# Shaping a minibinder for a cupin protein

The target is a cupin domain-containing protein from Actinomycetota, possibly a single domain of it. Its binding site consists mostly of strands and loops, which present aromatic rings, prolines, charged side chains and exposed backbone.

Target sequence: MSDYTVLRAADAPDFTGDAPGAFLGYGRPMGAQQVAFNVRVLEPGTANVPPGYDPSLGHSHTEVEEIYFVIDGEIVVKAGEDVLTLGPRDAILLPAGTPRAVRNESDAEAAFAMVSVKMADPVAGSAFHEGFWP

The starting minibinder, 71 residues long: MSEKREERNEPVMEAVRELMKIEEVREVVEIAKKLNPAEAHKAFGSVGKYIPKFNLDPDETVFLIALLLKQ

In silico complex, binder last:
């Protein structure tokens, strides 16, 4: 039976436009009903902000917890006041409302998955924090 | 790589183009371009009803709004 869905990495929609790296959608294009799942790819020296945004910007999700899971390379995560380095197969659980920011301070590409439950209102459920990580 | 990136971006750019056909969305985009990211994101709350039809996850929505602000 075909009650499952496969998404090949080459077919994942990319939200970064012409900016460096990638933001790859998985959960939504697969039709996931309960799970949000996306992959961020960061080039060396770049931050996990939308294209054109100030790299000091942090964000939070007010209603849902989120897990970042490192697929490849190394990332630095600021979670609240703490700064942590994560490598392949490391993970961090970010409780609802936790301000966070991610940087690739290494000299190689890094990739990590972002996993949560779905939100009813994805606009209202996210907030930005100016100057979070100068 | 540019050709593959363009193919992968097209589904997202289709959503951007569809949203920009809505006058209410275009009005918010013009206001939000003059705001810092936190206030710009809040401004999109008034047109949030148009976004759920694309079934976007929260992080996807953040990136979509950033793309709308480049229009």
């Amino acid at each position: 039976m075909s009650d499952y869905t496969v998404l090949r990495a080459a077919d994942a929609p990319d939200f970064t436009g012409d900016a460096p790296g990638a933001f790859l959608g998985y959960g939504r294009p697969m039709g996931a009903q309960q799970v949000a799942f996306n992959v961020r790819v960061l080039e060396p020296g770049t931050a996990n902000v939308p294209p054109g945004y100030d790299p000091s910007l942090g964000h939070s999700h007010t209603e849902v917890e989120e897990i970042y899971f490192v697929i490849d390379g190394e990332i630095v995560v600021k979670a609240g006041e703490d700064v942590l380095t994560l490598g392949p197969r490391d993970a961090i659980l970010l409780p609802a409302g936790t301000p966070r920011a991610v940087r690739n301070e290494s000299d190689a590409e890094a990739a990590f998955a972002m996993v949560s439950v779905k939100m009813a209102d994805p606009v209202a459920g996210s907030a930005f924090h100016e100057g979070f990580w100068p | 790589m540019s050709e593959k990136r363009e193919e992968r971006n097209e589904p997202v750019m289709e959503a951007v183009r569809e949203l920009m056909k809505i006058e209410e969305v275009r009005e918010v985009v013009e206001i939000a371009k003059k705001l810092n990211p936190a206030e710009a994101h809040k401004a999109f709350g008034s047109v949030g009803k148009y976004i759920p039809k694309f079934n976007l996850d929260p992080d996807e929505t953040v990136f979509l709004i950033a793309l709308l602000l480049k229009q």

Every structure and binding outcome here is computed, not measured. Each design is compared with the template, the best binder so far, and every replacement is made in the binder.

## The first helix

We begin with Arg5Lys. The arginine forms a salt bridge with target Asp14 and hydrogen bonds to the target backbone at Ala19 and Gly21. How would you rate this replacement?

Highly beneficial, the prediction says, and it enters the template. Lysine keeps those interactions, adds hydrogen bonds to target Thr16 and Gly17, and rests against Asp18. Its compact charged tip probably fits this loop better than arginine's broad one.

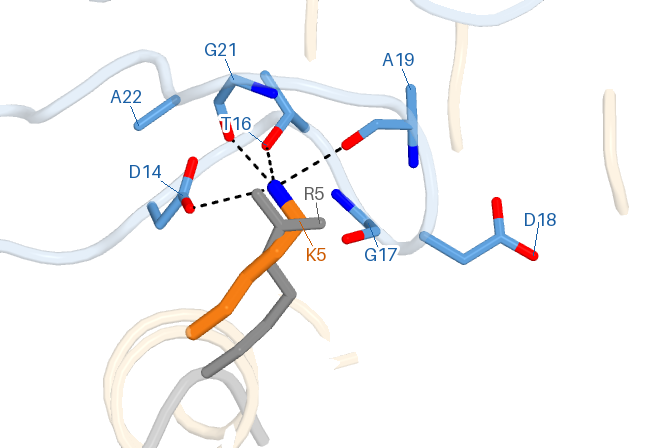
Arg5Lys, with the old side chain gray, the new one orange, and target residues including Asp14, Thr16 and Gly17 blue. Only one of the repeated predictions is pictured each time, with dashes for its possible hydrogen bonds; the text goes by what most predictions agree on, which may be fewer bonds.

Binder Arg8 hydrogen bonds to the backbone of target Ala9 and lies against Ala10, Ala12 and Leu24. Is the binder improved by Arg8Ile?

It appears not; predicted binding worsens sharply. Isoleucine touches only target Pro13 and Asp14, and the backbone hydrogen bond to Asp14 is lost too. A short, nonpolar branch presumably cannot supply arginine's reach or bonding.

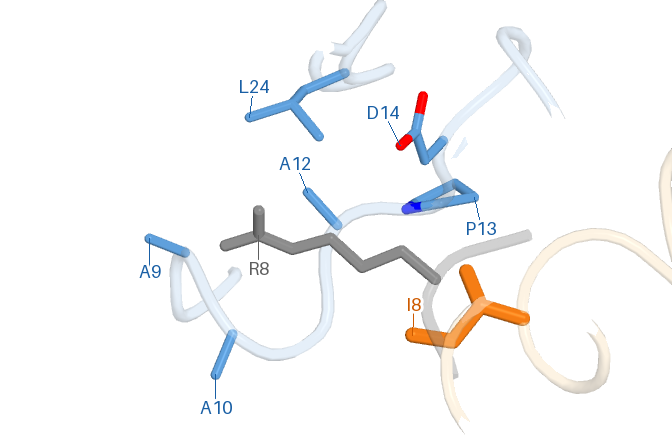
Arg8Ile beside target Ala9, Pro13, Asp14 and Leu24.

## The fourth helix and its surroundings

Binder Leu67 leans on target Phe15. Which binds more strongly, Leu67Phe or the template?

The template is predicted to. The new ring still meets Phe15, but binder Leu56 loses its contact there, so the extra bulk may unsettle nearby packing.

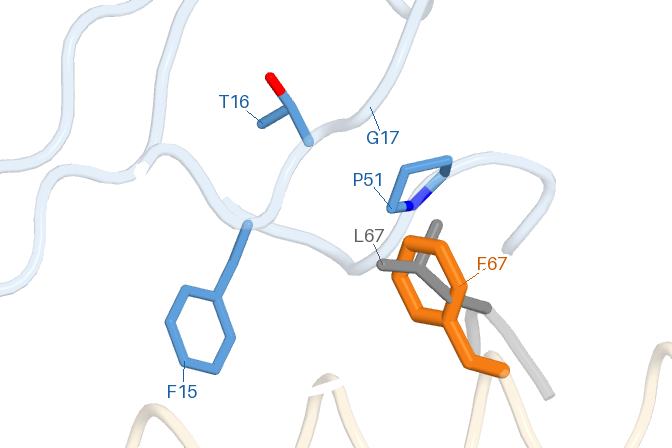
Leu67Phe near target Phe15 and Pro51.

Binder Val62 touches target Pro50 and Phe128. Does the Val62Leu design bind less well than the template?

No, it is predicted to bind better, and it becomes the template. Leucine keeps Phe128 and trades Pro50 for target His59, suggesting that its longer reach suits these strands.

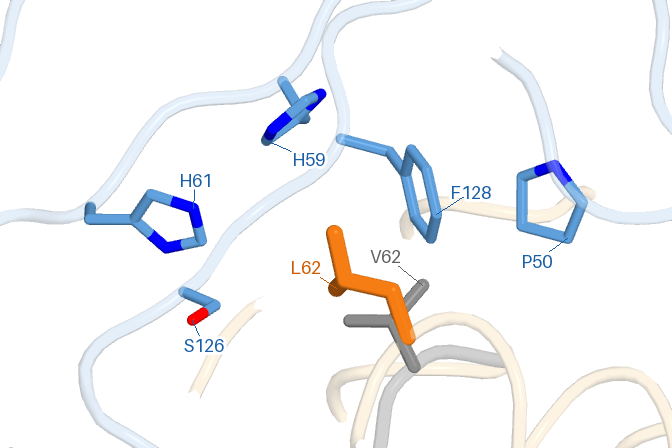
Val62Leu among target Pro50, His59 and Phe128.

## The helices and loops around the site

Binder Asn9 only grazes the target loop around Gly17, while binder His41 hydrogen bonds to the backbone of target Val123 and Ser126 and touches Phe128. How would you rate Asn9Arg with His41Phe?

Neutral, by the computation, so the template stands. Arginine gains a salt bridge to target Asp18, and phenylalanine keeps histidine's packing without its hydrogen bonds. The effects could cancel, or both could be small.

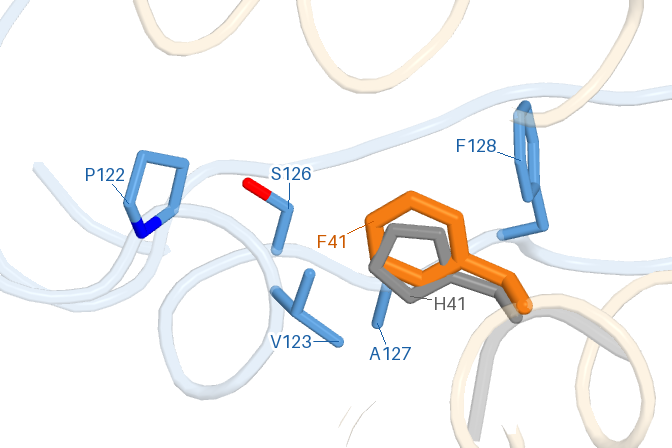
His41Phe against target Val123, Ser126 and Phe128.

Binder Asp57 touches target Ala36, hydrogen bonds to Phe37 and Asn38, and pairs with Lys118. Binder Leu67 still rests on target Phe15. Do Asp57Pro and Leu67Ser together improve the binder?

Apparently not; modelled binding weakens. Proline retains only Ala36, and serine hardly reaches Phe15. The lost polar bonds, the lost hydrophobic cover, or both could be responsible.

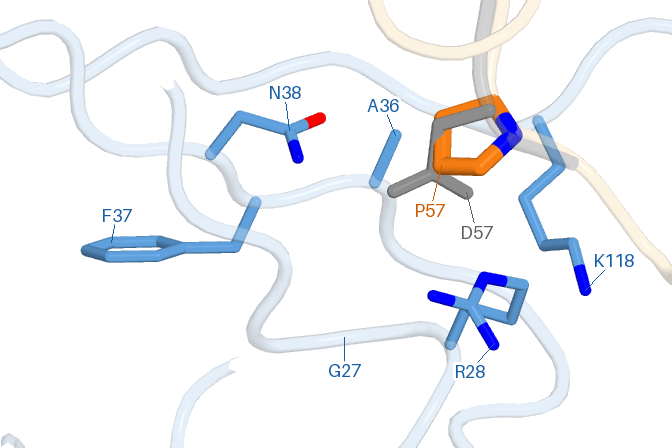
Asp57Pro beside target Ala36, Phe37, Asn38 and Lys118.

Binder Glu60 lies against target Phe15 and Phe23 and forms a salt bridge with Arg28. Which ranks higher, Glu60Leu or the template?

The template has the stronger predicted binding. Leucine touches the same residues but cannot pair with Arg28, so a negative charge probably helps even among these rings.

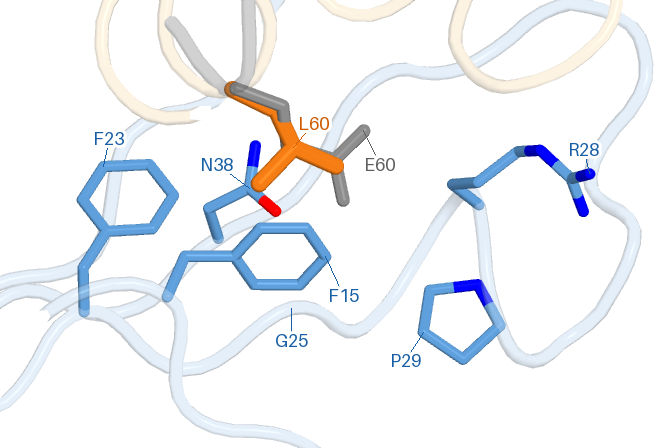
Glu60Leu among target Phe15, Phe23 and Arg28.

At the binder's tip, Met1 touches target Gly17 and Asp18. Does the Met1Asn design bind less well?

No, it is expected to bind just as well, and the template is unchanged. Asparagine finds no lasting partner, which suggests that methionine's contacts contribute little.

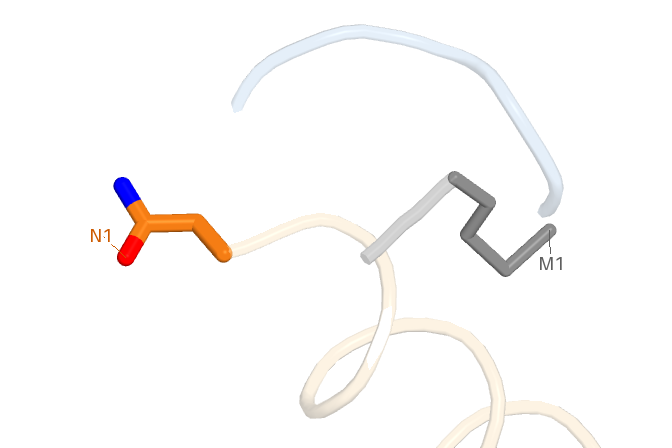
Met1Asn, with the old binder laid onto the new pose and no target residue near enough to draw.

Binder Gly48 has no consistent contact with the target, while binder Pro58 sits against target His61 and Met119. What do you make of Gly48Ser with Pro58Gly?

The pair is predicted to be beneficial, and both join the template. Serine reaches target Val123, glycine only skims the surface, and binder Asn55 gains hydrogen bonds to target Ala32 and Lys118, although binder Asp57 loses its salt bridge. Removing proline may let the adjoining loop resettle, but neither replacement can be credited alone.

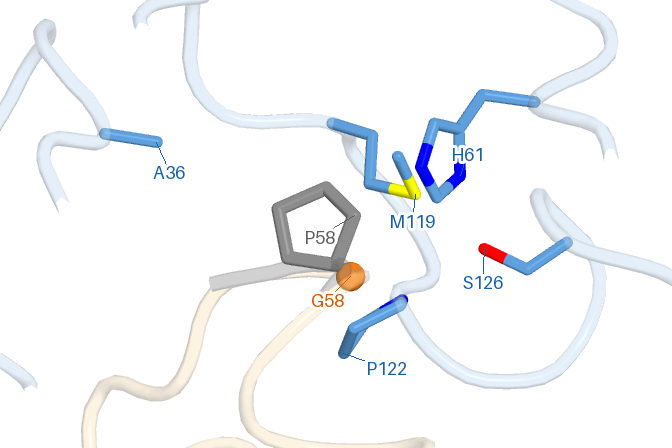
Pro58Gly near target His61, Met119 and Pro122.

Binder Leu56 touches target Phe15, and binder Leu62 now meets target His59, Ser126 and Phe128. Is the binder improved by Leu56Phe with Leu62Ala?

It appears not; predicted binding hardly changes, and both leucines stay. Alanine keeps only Phe128, while phenylalanine adds target Arg28. A gain at one position may offset a loss at the other.

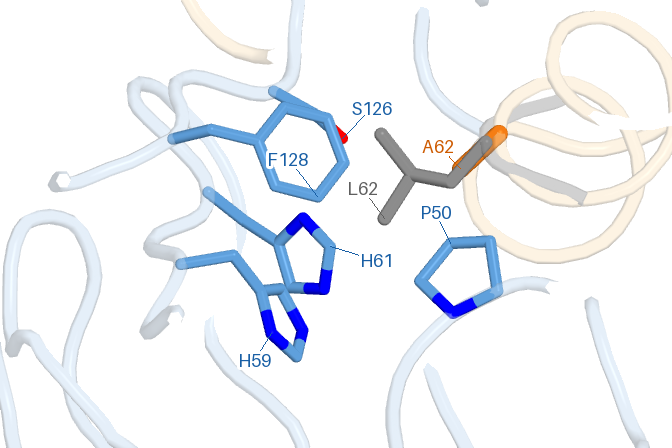
Leu62Ala facing target His59, Ser126 and Phe128.

Return to binder His41, bonded to the backbone of target Val123 and Ser126. Nearby, binder Gly45 just brushes that valine. Which binds more strongly, His41Gln with Gly45Val or the template?

Neither; they look equivalent in the prediction, so the template holds. Glutamine keeps the bond to Val123, and the new valine touches target Ala124. This stretch seems to accept more than one arrangement.

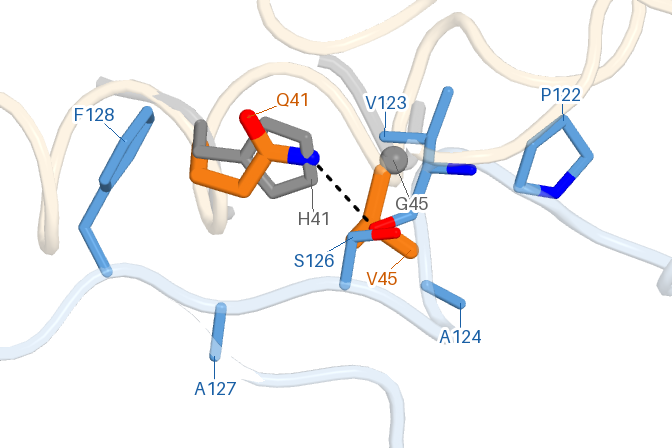
His41Gln and Gly45Val along target Val123, Ala124 and Ser126.

## The target's acidic loops

Binder Lys5 pairs with target Asp14 and donates hydrogen bonds within that loop, while binder Leu69 scarcely reaches target Tyr53. Does a design with Lys5Phe and Leu69Tyr bind less well?

Yes, its computed binding is weaker. The new tyrosine settles against Tyr53, but phenylalanine only grazes Asp14 and Gly17. Losing lysine's polar network is the likelier cause, though the pair is not separated.

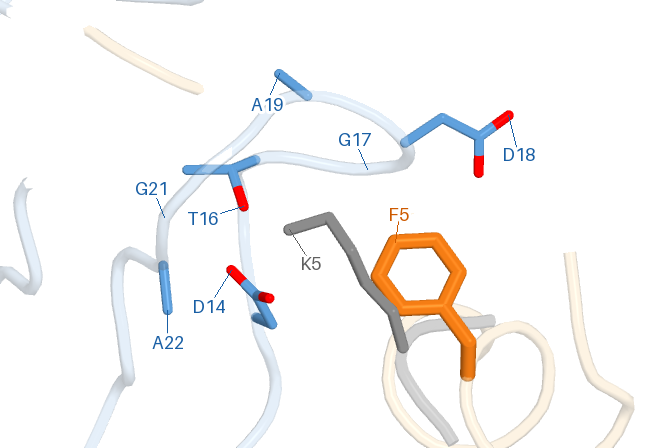
Lys5Phe beside target Asp14, Thr16, Gly17 and Asp18.

Binder Asn36 rests against target Glu130. How would you rate Asn36Thr?

Most likely neutral, according to the prediction, and it is not kept. Threonine hydrogen bonds to Glu130, but that bond may merely replace one with water.

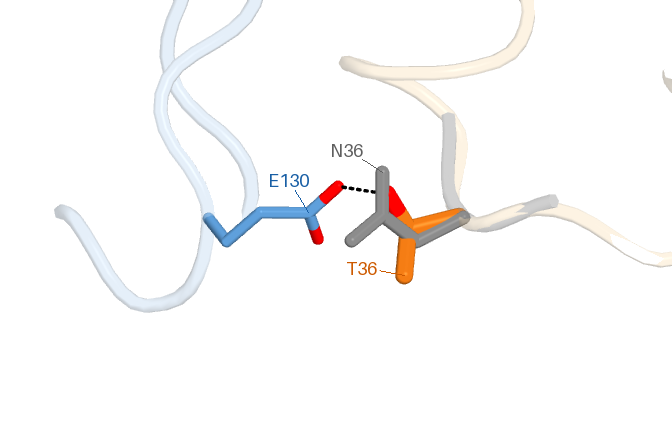
Asn36Thr next to target Glu130.

Binder Asn9 now hydrogen bonds to the backbone of target Gly17. Does Asn9Arg on its own improve the binder?

It seems not; modelled binding is about the same, and asparagine stays. Arginine again pairs with target Asp18, perhaps only making up for the lost backbone bond.

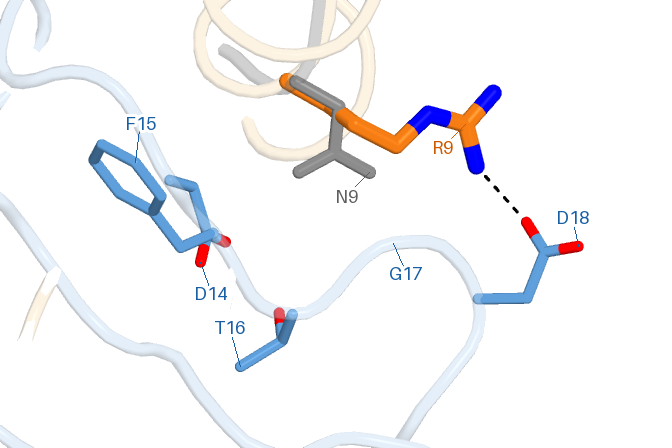
Asn9Arg near target Gly17 and Asp18.

## The aromatic patch and its rim

Binder Asn55 hydrogen bonds to target Ala32 and Lys118. Binder Phe63 nestles among target residues including Phe15, Phe23, Arg40, Pro50 and Pro51. Which ranks higher, Asn55Gly with Phe63Gln or the template?

Neither leads in predicted binding, so the template remains. Glycine keeps the backbone bond to Lys118. Glutamine still touches Phe15, Phe23 and Pro50, and its hydrogen bond to Arg40 may compensate for reduced packing.

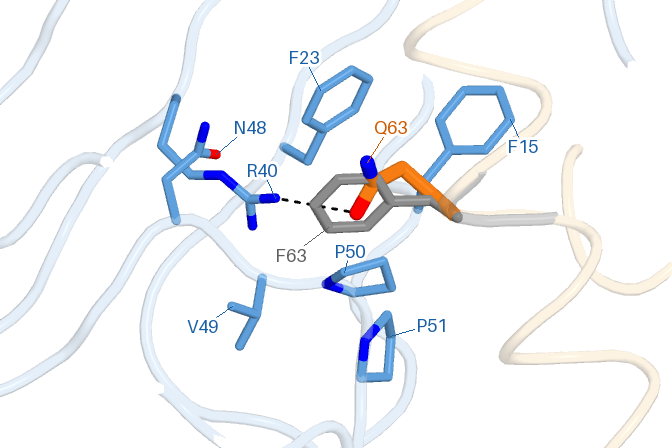
Phe63Gln among target Phe15, Phe23, Arg40 and Pro50.

Binder Ala15 makes no persistent contact with the target. Does the Ala15Ile design bind less well than the template?

No, it is predicted to bind better, and it is kept. Isoleucine only brushes target Arg28, too little to explain the gain directly. Binder Glu60 regains contact with that arginine, so the effect may be indirect.

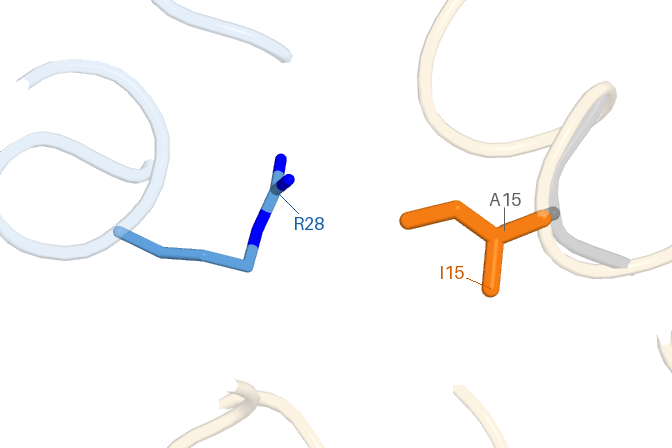
Ala15Ile near target Arg28.

## The whole interface

The best design carries Arg5Lys, Ala15Ile, Gly48Ser, Pro58Gly and Val62Leu. It is predicted to bind far better than the start, with a confidently modelled interface.

Its sequence: MSEKKEERNEPVMEIVRELMKIEEVREVVEIAKKLNPAEAHKAFGSVSKYIPKFNLDGDETLFLIALLLKQ

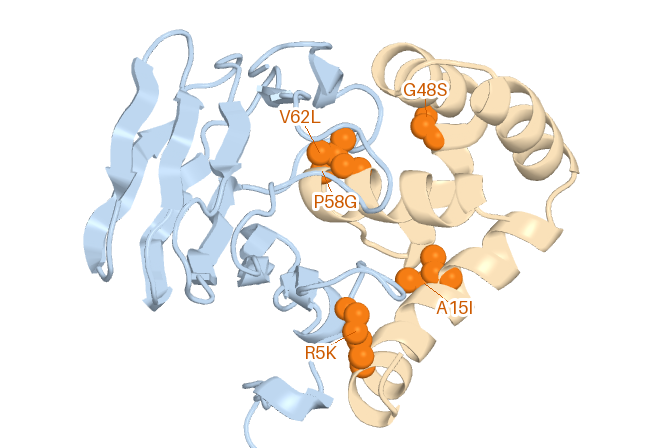
The final complex, with the target pale blue, the binder pale orange, and side chains that differ from the start as orange spheres.

What, then, does this target want? In the binder's first helix, the predictions most strongly favor lysine at position 5, facing the target's Asp14 loop, and arginine at 8, reaching along the target backbone. In the fourth helix they favor glutamate at 60 opposite target Arg28, leucine over valine at 62, and leucine at 67 against target Phe15. They also prefer isoleucine at binder position 15, and serine at 48 together with glycine at 58.

Binder positions 1, 9 and 36 look tolerant, as do 41 and 63 within the pairs tried. The predictions disfavor isoleucine at 8, leucine at 60 and phenylalanine at 67. With less certainty, because the evidence comes from paired replacements, they also warn against phenylalanine at 5, proline at 57 and serine at 67.